Scientist: The target is a response regulator receiver protein from Geobacteraceae: MKTILLIDDSRPQLLSAKFTLQHGGHRVETVSDPLLALDRIKEVEPDLIITDINMPGKDGIAIVREVRQLAQFSSTPLLVMSTDSQKHLFEQARVAGASGWLMKPVKQEDLLATVNKLLSRE

The starting design is a 90-residue minibinder: MRESARRFLRSLSPSDREDAEKVVRRYMGRGDPRRRLEEVVDAMSEEELEPRAAAAREAKRAREEGSQVQLFPGAILARAAERVRRRAEQ

Backbone model:
């Protein structure tokens, strides 16, 4: 069983993703306030992190940059979710150190398959 | 450098190679990131390299097609880079 941390200020989106990933057999923790995200990451020590990009106060790319400055999370899979296909946001996420990019709306099966692929050794 | 390692590095696009170098730099310190990437890839077995080469090709295709799900090749190398760093510290 792996622990996944979801960061998204949208409660309906948080609950939807949580139910999908719990159905996949994962433990899921949530953070709705991006300003608290780094503290929760340190507390939870998740095996995988998923963050939305557009959030008030602190965007998800900034969270990716901060997480990658912490040695203990340097290899932790980090997924970024966006409702926007803009190329410049894609490159910023890549440069910041994201593990992958998910364009919303993402199908439940695609979310779960991506998470499982990143959590697996293969 | 082994042939399998050279083949893997040639399969990376220039942007994917640059991203891989940045990922390796995070784990391997300040040395030349190009050299460090070569060290990491050369230390990987063919069994470790083949799935990552396939994932890199898939990631490139996904970007060209504008797929909703895209994985970055640098993340594929992160655990290998960490293993190489750990061995060097022993």
């Amino acid at each position: 069983m792996k622990t996944i941390l979801l960061i998204d200020d949208s409660r309906p989106q948080l609950l939807s993703a949580k139910f999908t990933l719990q159905h996949g057999g994962h433990r899921v923790e949530t953070v709705s306030d991006p300003l608290l995200a780094l503290d929760r990451i340190k507390e939870v020590e998740p095996d995988l992190i998923i963050t939305d990009i557009n959030m008030p106060g602190k965007d998800g790319i900034a969270i990716v940059r901060e997480v990658r400055q912490l040695a203990q999370f340097s290899s932790t899979p980090l997924l970024v979710m966006s409702t926007d296909s803009q190329k410049h946001l894609f490159e910023q996420a890549r440069v910041a150190g994201a593990s992958g990019w998910l364009m919303k709306p993402v199908k439940q099966e695609d979310l779960l398959a991506t998470v499982n692929k990143l959590l697996s050794r293969e | 450098m082994r042939e399998s390692a050279r083949r893997f590095l040639r399969s990376l696009s220039p942007s994917d190679r640059e991203d891989a170098e940045k990922v390796v730099r995070r784990y391997m310190g300040r040395g030349d990131p190009r050299r460090r990437l070569e060290e990491v890839v050369d230390a990987m077995s063919e069994e470790e390299l083949e799935p990552r080469a396939a994932a890199a090709r898939e990631a490139k295709r996904a970007r060209e097609e504008g797929s909703q799900v895209q994985l970055f090749p640098g993340a594929i190398l992160a655990r290998a880079a960490e293993r190489v760093r750990r061995r060097a510290e022993q």

How does it sit?

Colleague: Binder residues 68 to 72 pair backbone to backbone with target Ser99, Trp101 and Met103. Nearby binder helices reach target Ser74, Ser75, Arg94 and Lys117. None of these binders has been made or tested; structures and binding effects alike are computed.

Scientist: Does the binder gain or lose affinity with Asp19Thr and Phe72Asp?

Colleague: It loses a great deal of predicted affinity. Binder Asp19 originally forms a salt bridge with target Arg94, while Phe72 lies against target Phe90, Arg94 and Trp101. This candidate has no reliable pose, but burying a carboxylate there is probably costly.

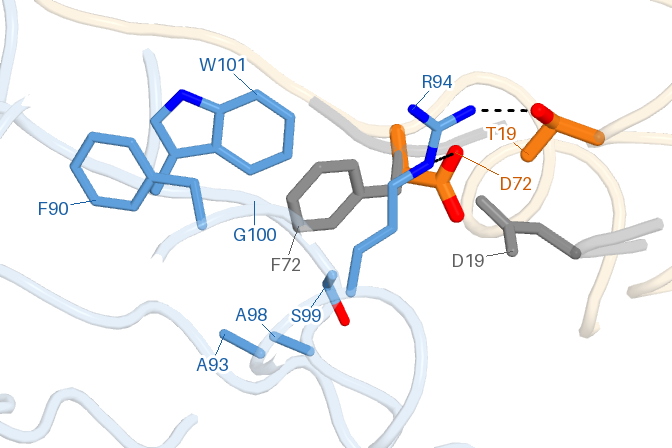
Phe72Asp and Asp19Thr near target Phe90, Arg94 and Trp101, with old side chains gray, new ones orange and target residues blue. The close-ups each come from a single predicted structure, whose polar contacts are dashed; the description keeps to bonds found in a majority of the models.

Scientist: Do Asp16Leu and Phe72Gln improve binding?

Colleague: No, predicted binding declines sharply. The candidate's placement is uncertain; losing both the aromatic ring and binder Asp16's salt bridge to target Arg94 may explain the decline.

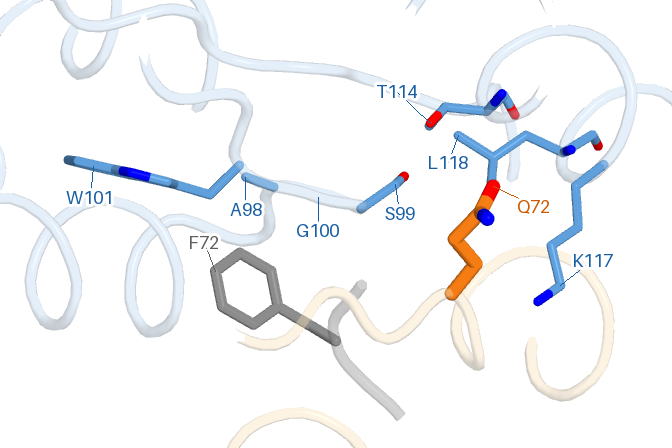
Phe72Gln, laid onto the earlier design's pose, near target Ser99, Trp101 and Leu118.

Scientist: Would Gln68Leu with Phe72Ile bind less well?

Colleague: Yes, less well in the prediction, with no dependable pose. Leucine cannot make binder Gln68's side-chain hydrogen bonds to the target backbone at Met103 and Pro105, and branched isoleucine may fit less well than a flat ring.

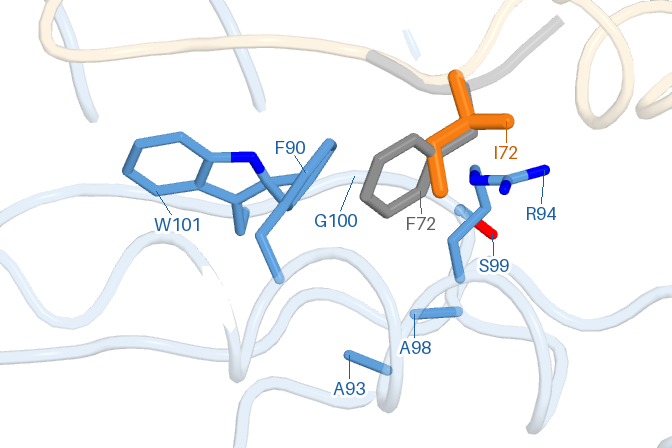
Phe72Ile near target Phe90, Arg94 and Trp101.

Scientist: What's the verdict on Gln68Val with Ala75Thr?

Colleague: Unfavourable, with weaker predicted binding. Valine also lacks glutamine's amide, and threonine adds bulk where binder Ala75 meets target Ser99. Either could matter, but the pose is too uncertain to say.

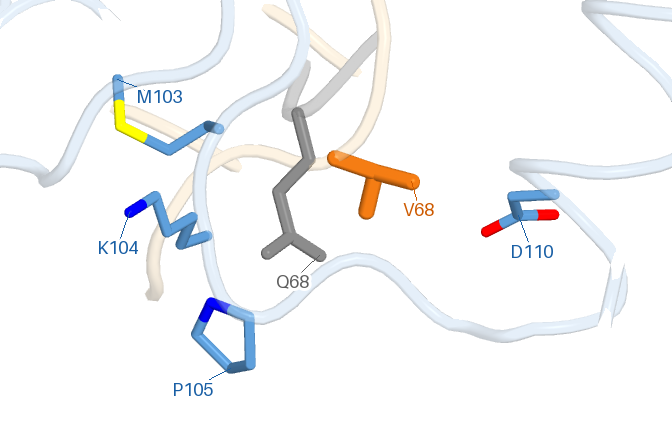
Gln68Val near target Met103 and Pro105.

Scientist: Does Lys22Arg cost us anything?

Colleague: No, it gains predicted binding and becomes the working design. The lysine only grazes target Val95, whereas arginine rests against it, and binder Gln70 gains contact with target Trp101. That packing apparently outweighs the nearby positive charge of target Arg94.

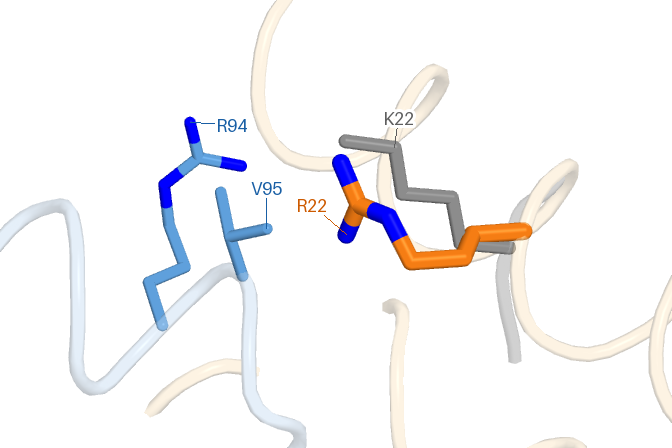
Lys22Arg beside target Arg94 and Val95.

Scientist: Would Arg26Lys with Glu58Asp bind any differently from that working design?

Colleague: Essentially no differently, as modelled, so neither stays. Binder Arg26 sits near the like charge of target Arg68, while lysine hydrogen-bonds to that residue's backbone. The shorter Asp58 loses the salt bridge to target Lys117, so the effects may cancel.

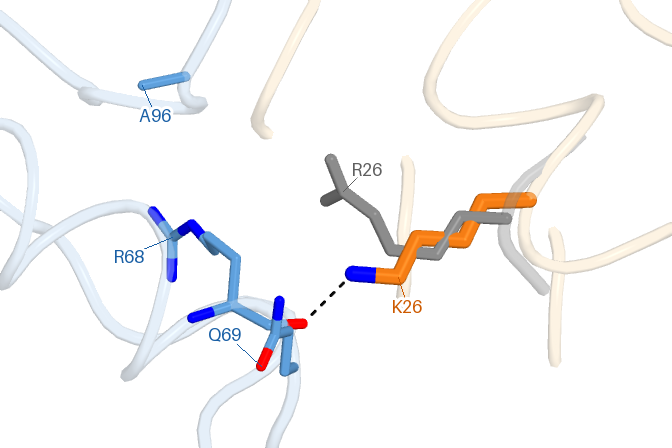
Arg26Lys near target Arg68, Gln69 and Ala96.

Scientist: Do Pro51Arg and Leu71Phe gain or lose affinity?

Colleague: They gain predicted affinity, and both carry forward. Binder Leu71 touches the target only lightly here, whereas phenylalanine presses against target Thr114, Lys117, Leu118 and Arg121. Arg51 brushes target Arg121, where proline has no steady contact. Neither substitution can take sole credit.

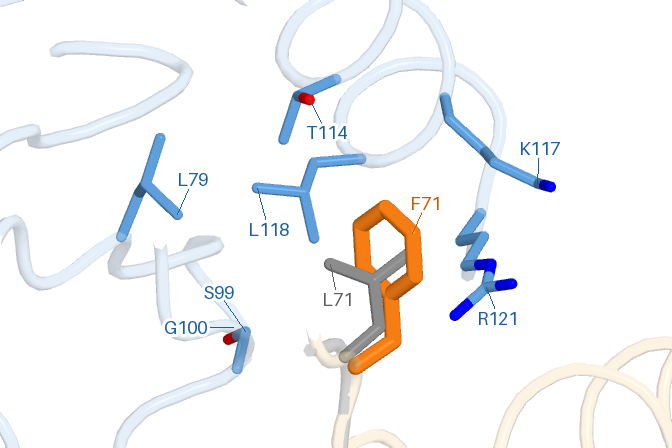
Leu71Phe near target Thr114, Lys117, Leu118 and Arg121.

Scientist: Does binding improve with Tyr27Val and Phe71Leu?

Colleague: Yes, predicted binding improves, and this becomes the working design. Valine keeps tyrosine's packing against target Ser74 without its hydrogen bond, while binder Arg26 now bonds to that serine's backbone and leans on target Arg68. The restored Leu71 still meets target Lys117 and Leu118, so a ring there seems dispensable.

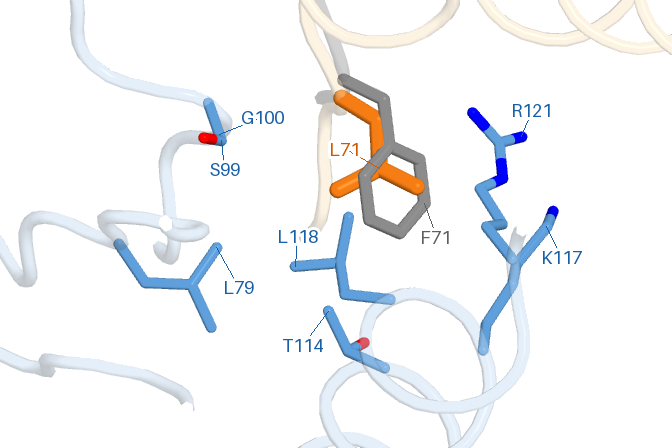
Phe71Leu near target Lys117 and Leu118.

Scientist: Would Val69Leu with Phe72Tyr bind less well?

Colleague: Yes, it is predicted to. Leucine contacts target Leu102 and Thr114 just as valine does, and tyrosine keeps the ring's contacts while adding a hydrogen bond to target Phe90's backbone. These contacts don't explain the decline.

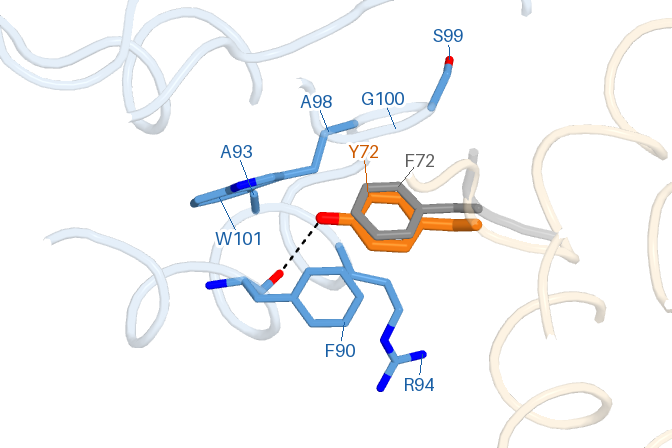
Phe72Tyr near target Phe90, Arg94 and Ser99.

Scientist: What's the verdict on Phe72Gln alone?

Colleague: Unfavourable: predicted binding weakens. Glutamine keeps the backbone pairing with target Ser99 and hydrogen-bonds to target Arg94, but loses packing against target Ala98 and Gly100. A polar contact seems a poor exchange for the ring's broad surface.

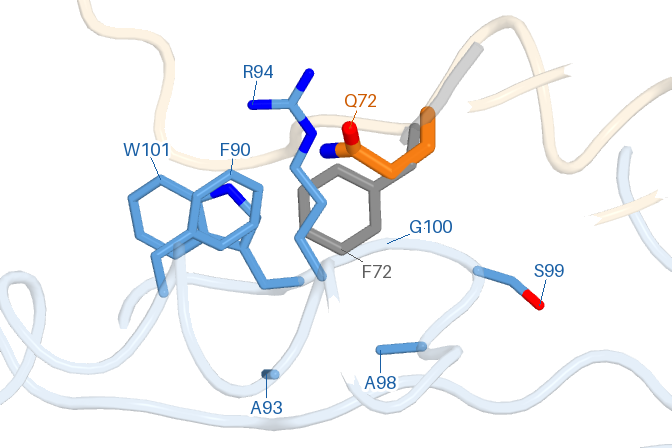
Phe72Gln near target Phe90, Arg94 and Ser99.

Scientist: Does Gln68Ile cost anything?

Colleague: Yes, some predicted binding is lost. Isoleucine retains the backbone pairing and sits against target Met103 and Val106. However, glutamine's side-chain hydrogen bonds to the backbone of target Met103 and Pro105 disappear, suggesting the amide is worth more than extra hydrophobic contact.

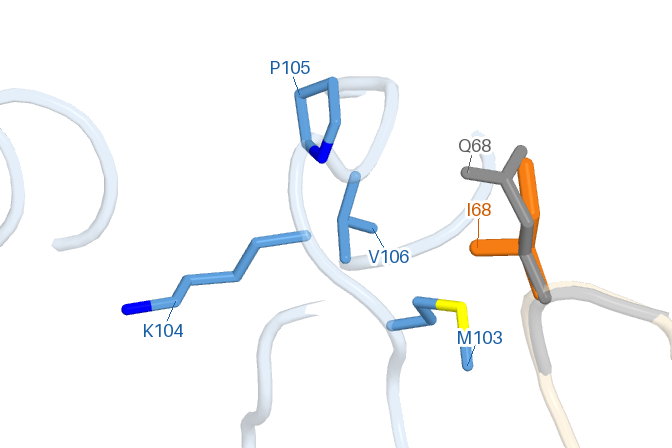
Gln68Ile near target Met103, Pro105 and Val106.

Scientist: Would Ala55Glu with Glu82Asp bind any differently?

Colleague: No, expected binding is about the same, and neither is kept. Glu55 only skims target Lys117 and Arg121, where alanine has no steady contact. Asp82 still rests on target Ser75 but lacks glutamate's hydrogen bond.

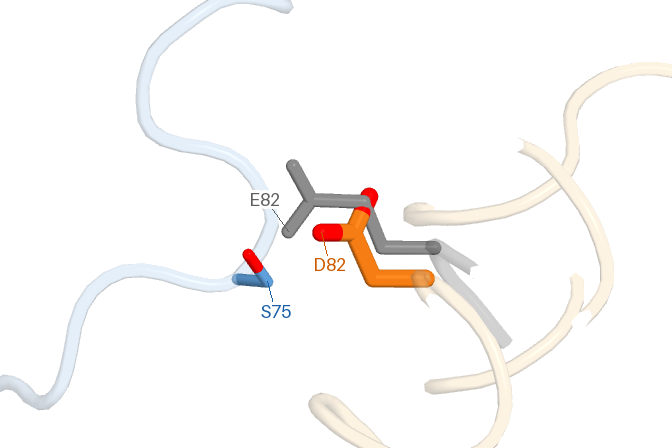
Glu82Asp beside target Ser75.

Scientist: Is affinity gained or lost with Leu71Asn and Phe72Tyr?

Colleague: Lost, according to the prediction. Leucine's packing against target Lys117 and Leu118 dwindles to glancing contact with asparagine, while tyrosine again bonds to target Phe90's backbone. A small polar residue probably suits leucine's hydrophobic patch poorly, though the pair doesn't isolate that.

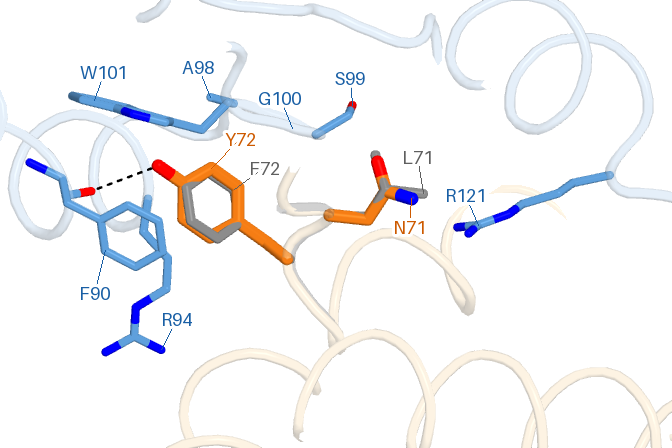
Phe72Tyr and Leu71Asn near target Phe90, Trp101 and Arg121.

Scientist: Do Arg26Trp and Val69Gly improve binding?

Colleague: No, computed binding falls steeply. Tryptophan lies against target Val95, Ala96 and Gly97, abandoning arginine's contacts with target Arg68 and Ser74. Glycine gives up valine's packing against target Leu102 and Thr114 and may loosen the strand. Binder Glu58's salt bridge also goes.

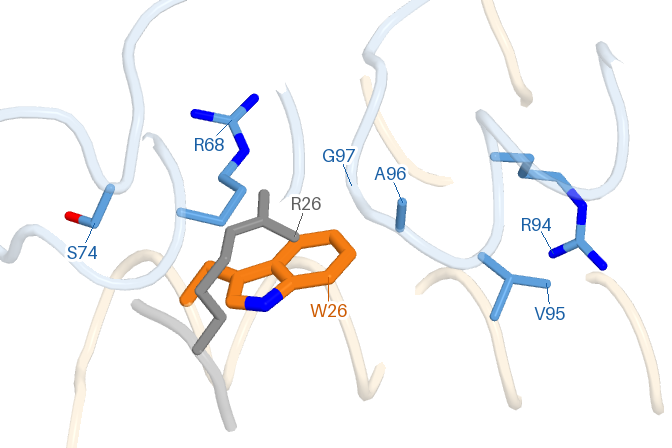
Arg26Trp with target Arg68, Ser74 and Val95.

Scientist: Would Ala55Leu with Phe72Tyr bind less well?

Colleague: No, it is predicted to bind better, and both join the working design. Leucine reaches target Lys117, unlike alanine. Tyrosine adds hydrogen bonds to target Trp101 and the backbone of target Phe90. Since tyrosine also appears in two weaker candidates, Leu55 may matter, but neither substitution is assessed alone.

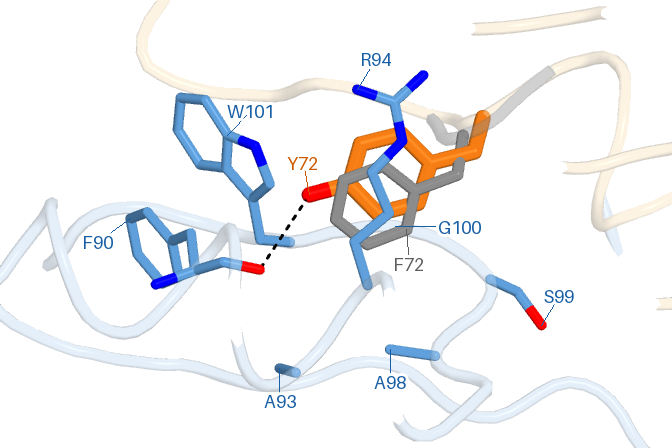
Phe72Tyr near target Phe90, Arg94 and Trp101.

Scientist: What's the verdict on Asp19Thr by itself?

Colleague: Unfavourable, with weaker modelled binding. Aspartate packs against target Arg94 and pairs with its charge; threonine offers only a hydrogen bond. The negative charge appears to matter.

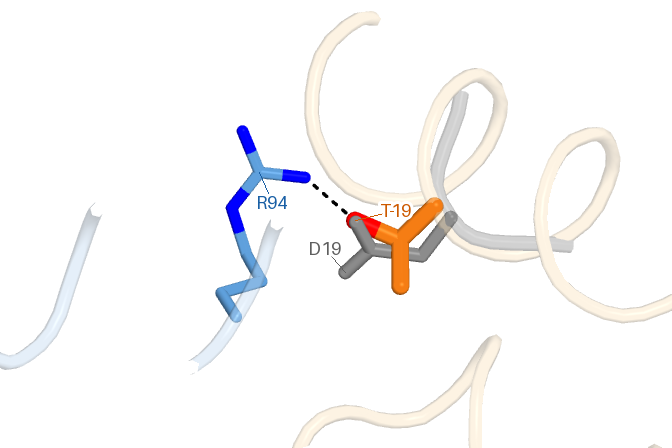
Asp19Thr beside target Arg94.

Scientist: Do Ser15Glu and Asp19Phe cost us binding?

Colleague: Yes, predicted binding drops. Phenylalanine touches target Arg94 but cannot form aspartate's salt bridge. Glu15 scarcely reaches that arginine and loses serine's hydrogen bonds to it, so the relocated charge apparently doesn't compensate.

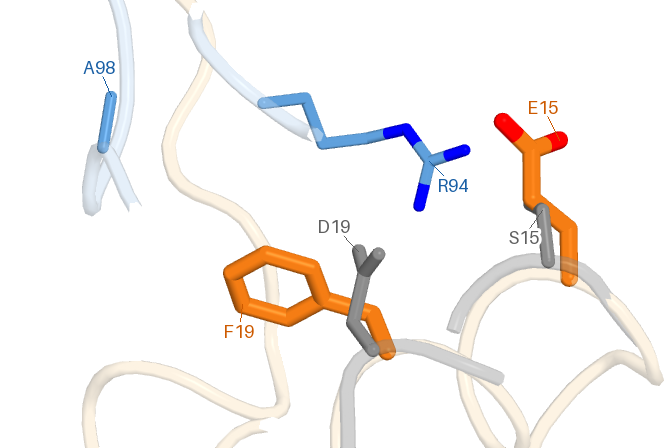
Asp19Phe and Ser15Glu near target Arg94 and Ala98.

Scientist: Would Arg26Pro bind any differently?

Colleague: Yes, far more weakly in the prediction. Arginine's contacts with target Arg68 and Ser74 vanish, and proline makes no lasting replacement. Binder Val27, Val69 and Leu71 also lose contacts, perhaps because proline distorts its helix.

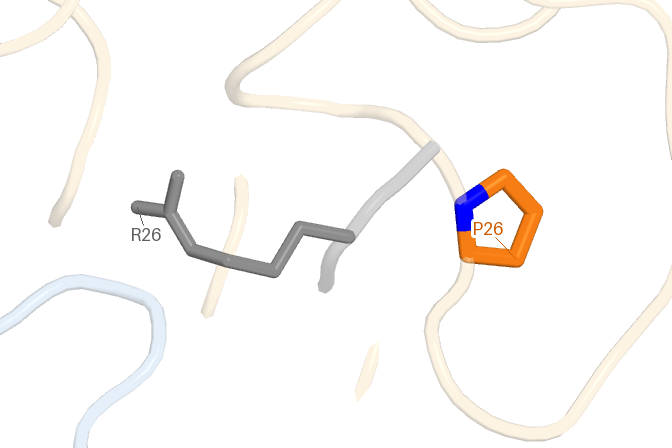
Arg26Pro, with the old binder laid onto the new pose and no target residue drawn.

Scientist: Which candidate ranks best overall?

Colleague: The one carrying Lys22Arg, Tyr27Val, Pro51Arg, Ala55Leu and Phe72Tyr. It has a confidently modelled interface and is predicted to bind far better than the start.

Its sequence is: MRESARRFLRSLSPSDREDAERVVRRVMGRGDPRRRLEEVVDAMSEEELERRAALAREAKRAREEGSQVQLYPGAILARAAERVRRRAEQ

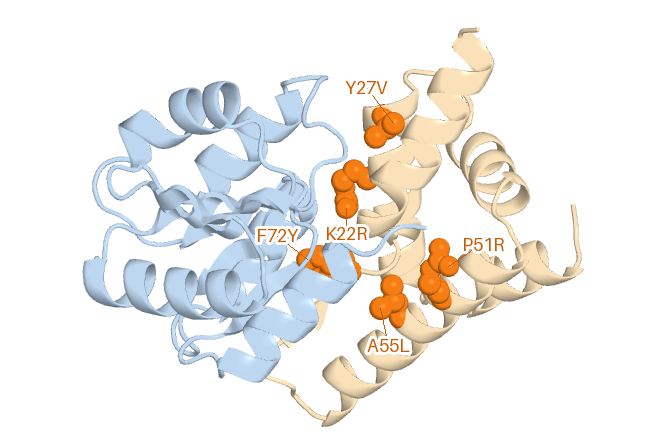
The final complex, with the target pale blue, the binder pale orange and side chains differing from the start as orange spheres.

Scientist: What does this target want from a binder?

Colleague: The predictions favor backbone pairing along target Ser99 to Met103, supported by binder glutamine at 68, valine at 69, leucine or phenylalanine at 71, and an aromatic ring at 72. Around that core, they favor binder Asp19 facing target Arg94, Arg22 against target Val95, and a long basic residue at 26 reaching the target backbone. Binder Val27, Arg51 and Leu55 belong to favored pairs, so their individual contributions remain uncertain.

They argue against trading the ring at 72 for a smaller polar or charged group, making 68 hydrophobic, neutralizing 19 or putting proline at 26. Paired substitutions also suggest avoiding any loss of hydrophobic packing at 69 and 71.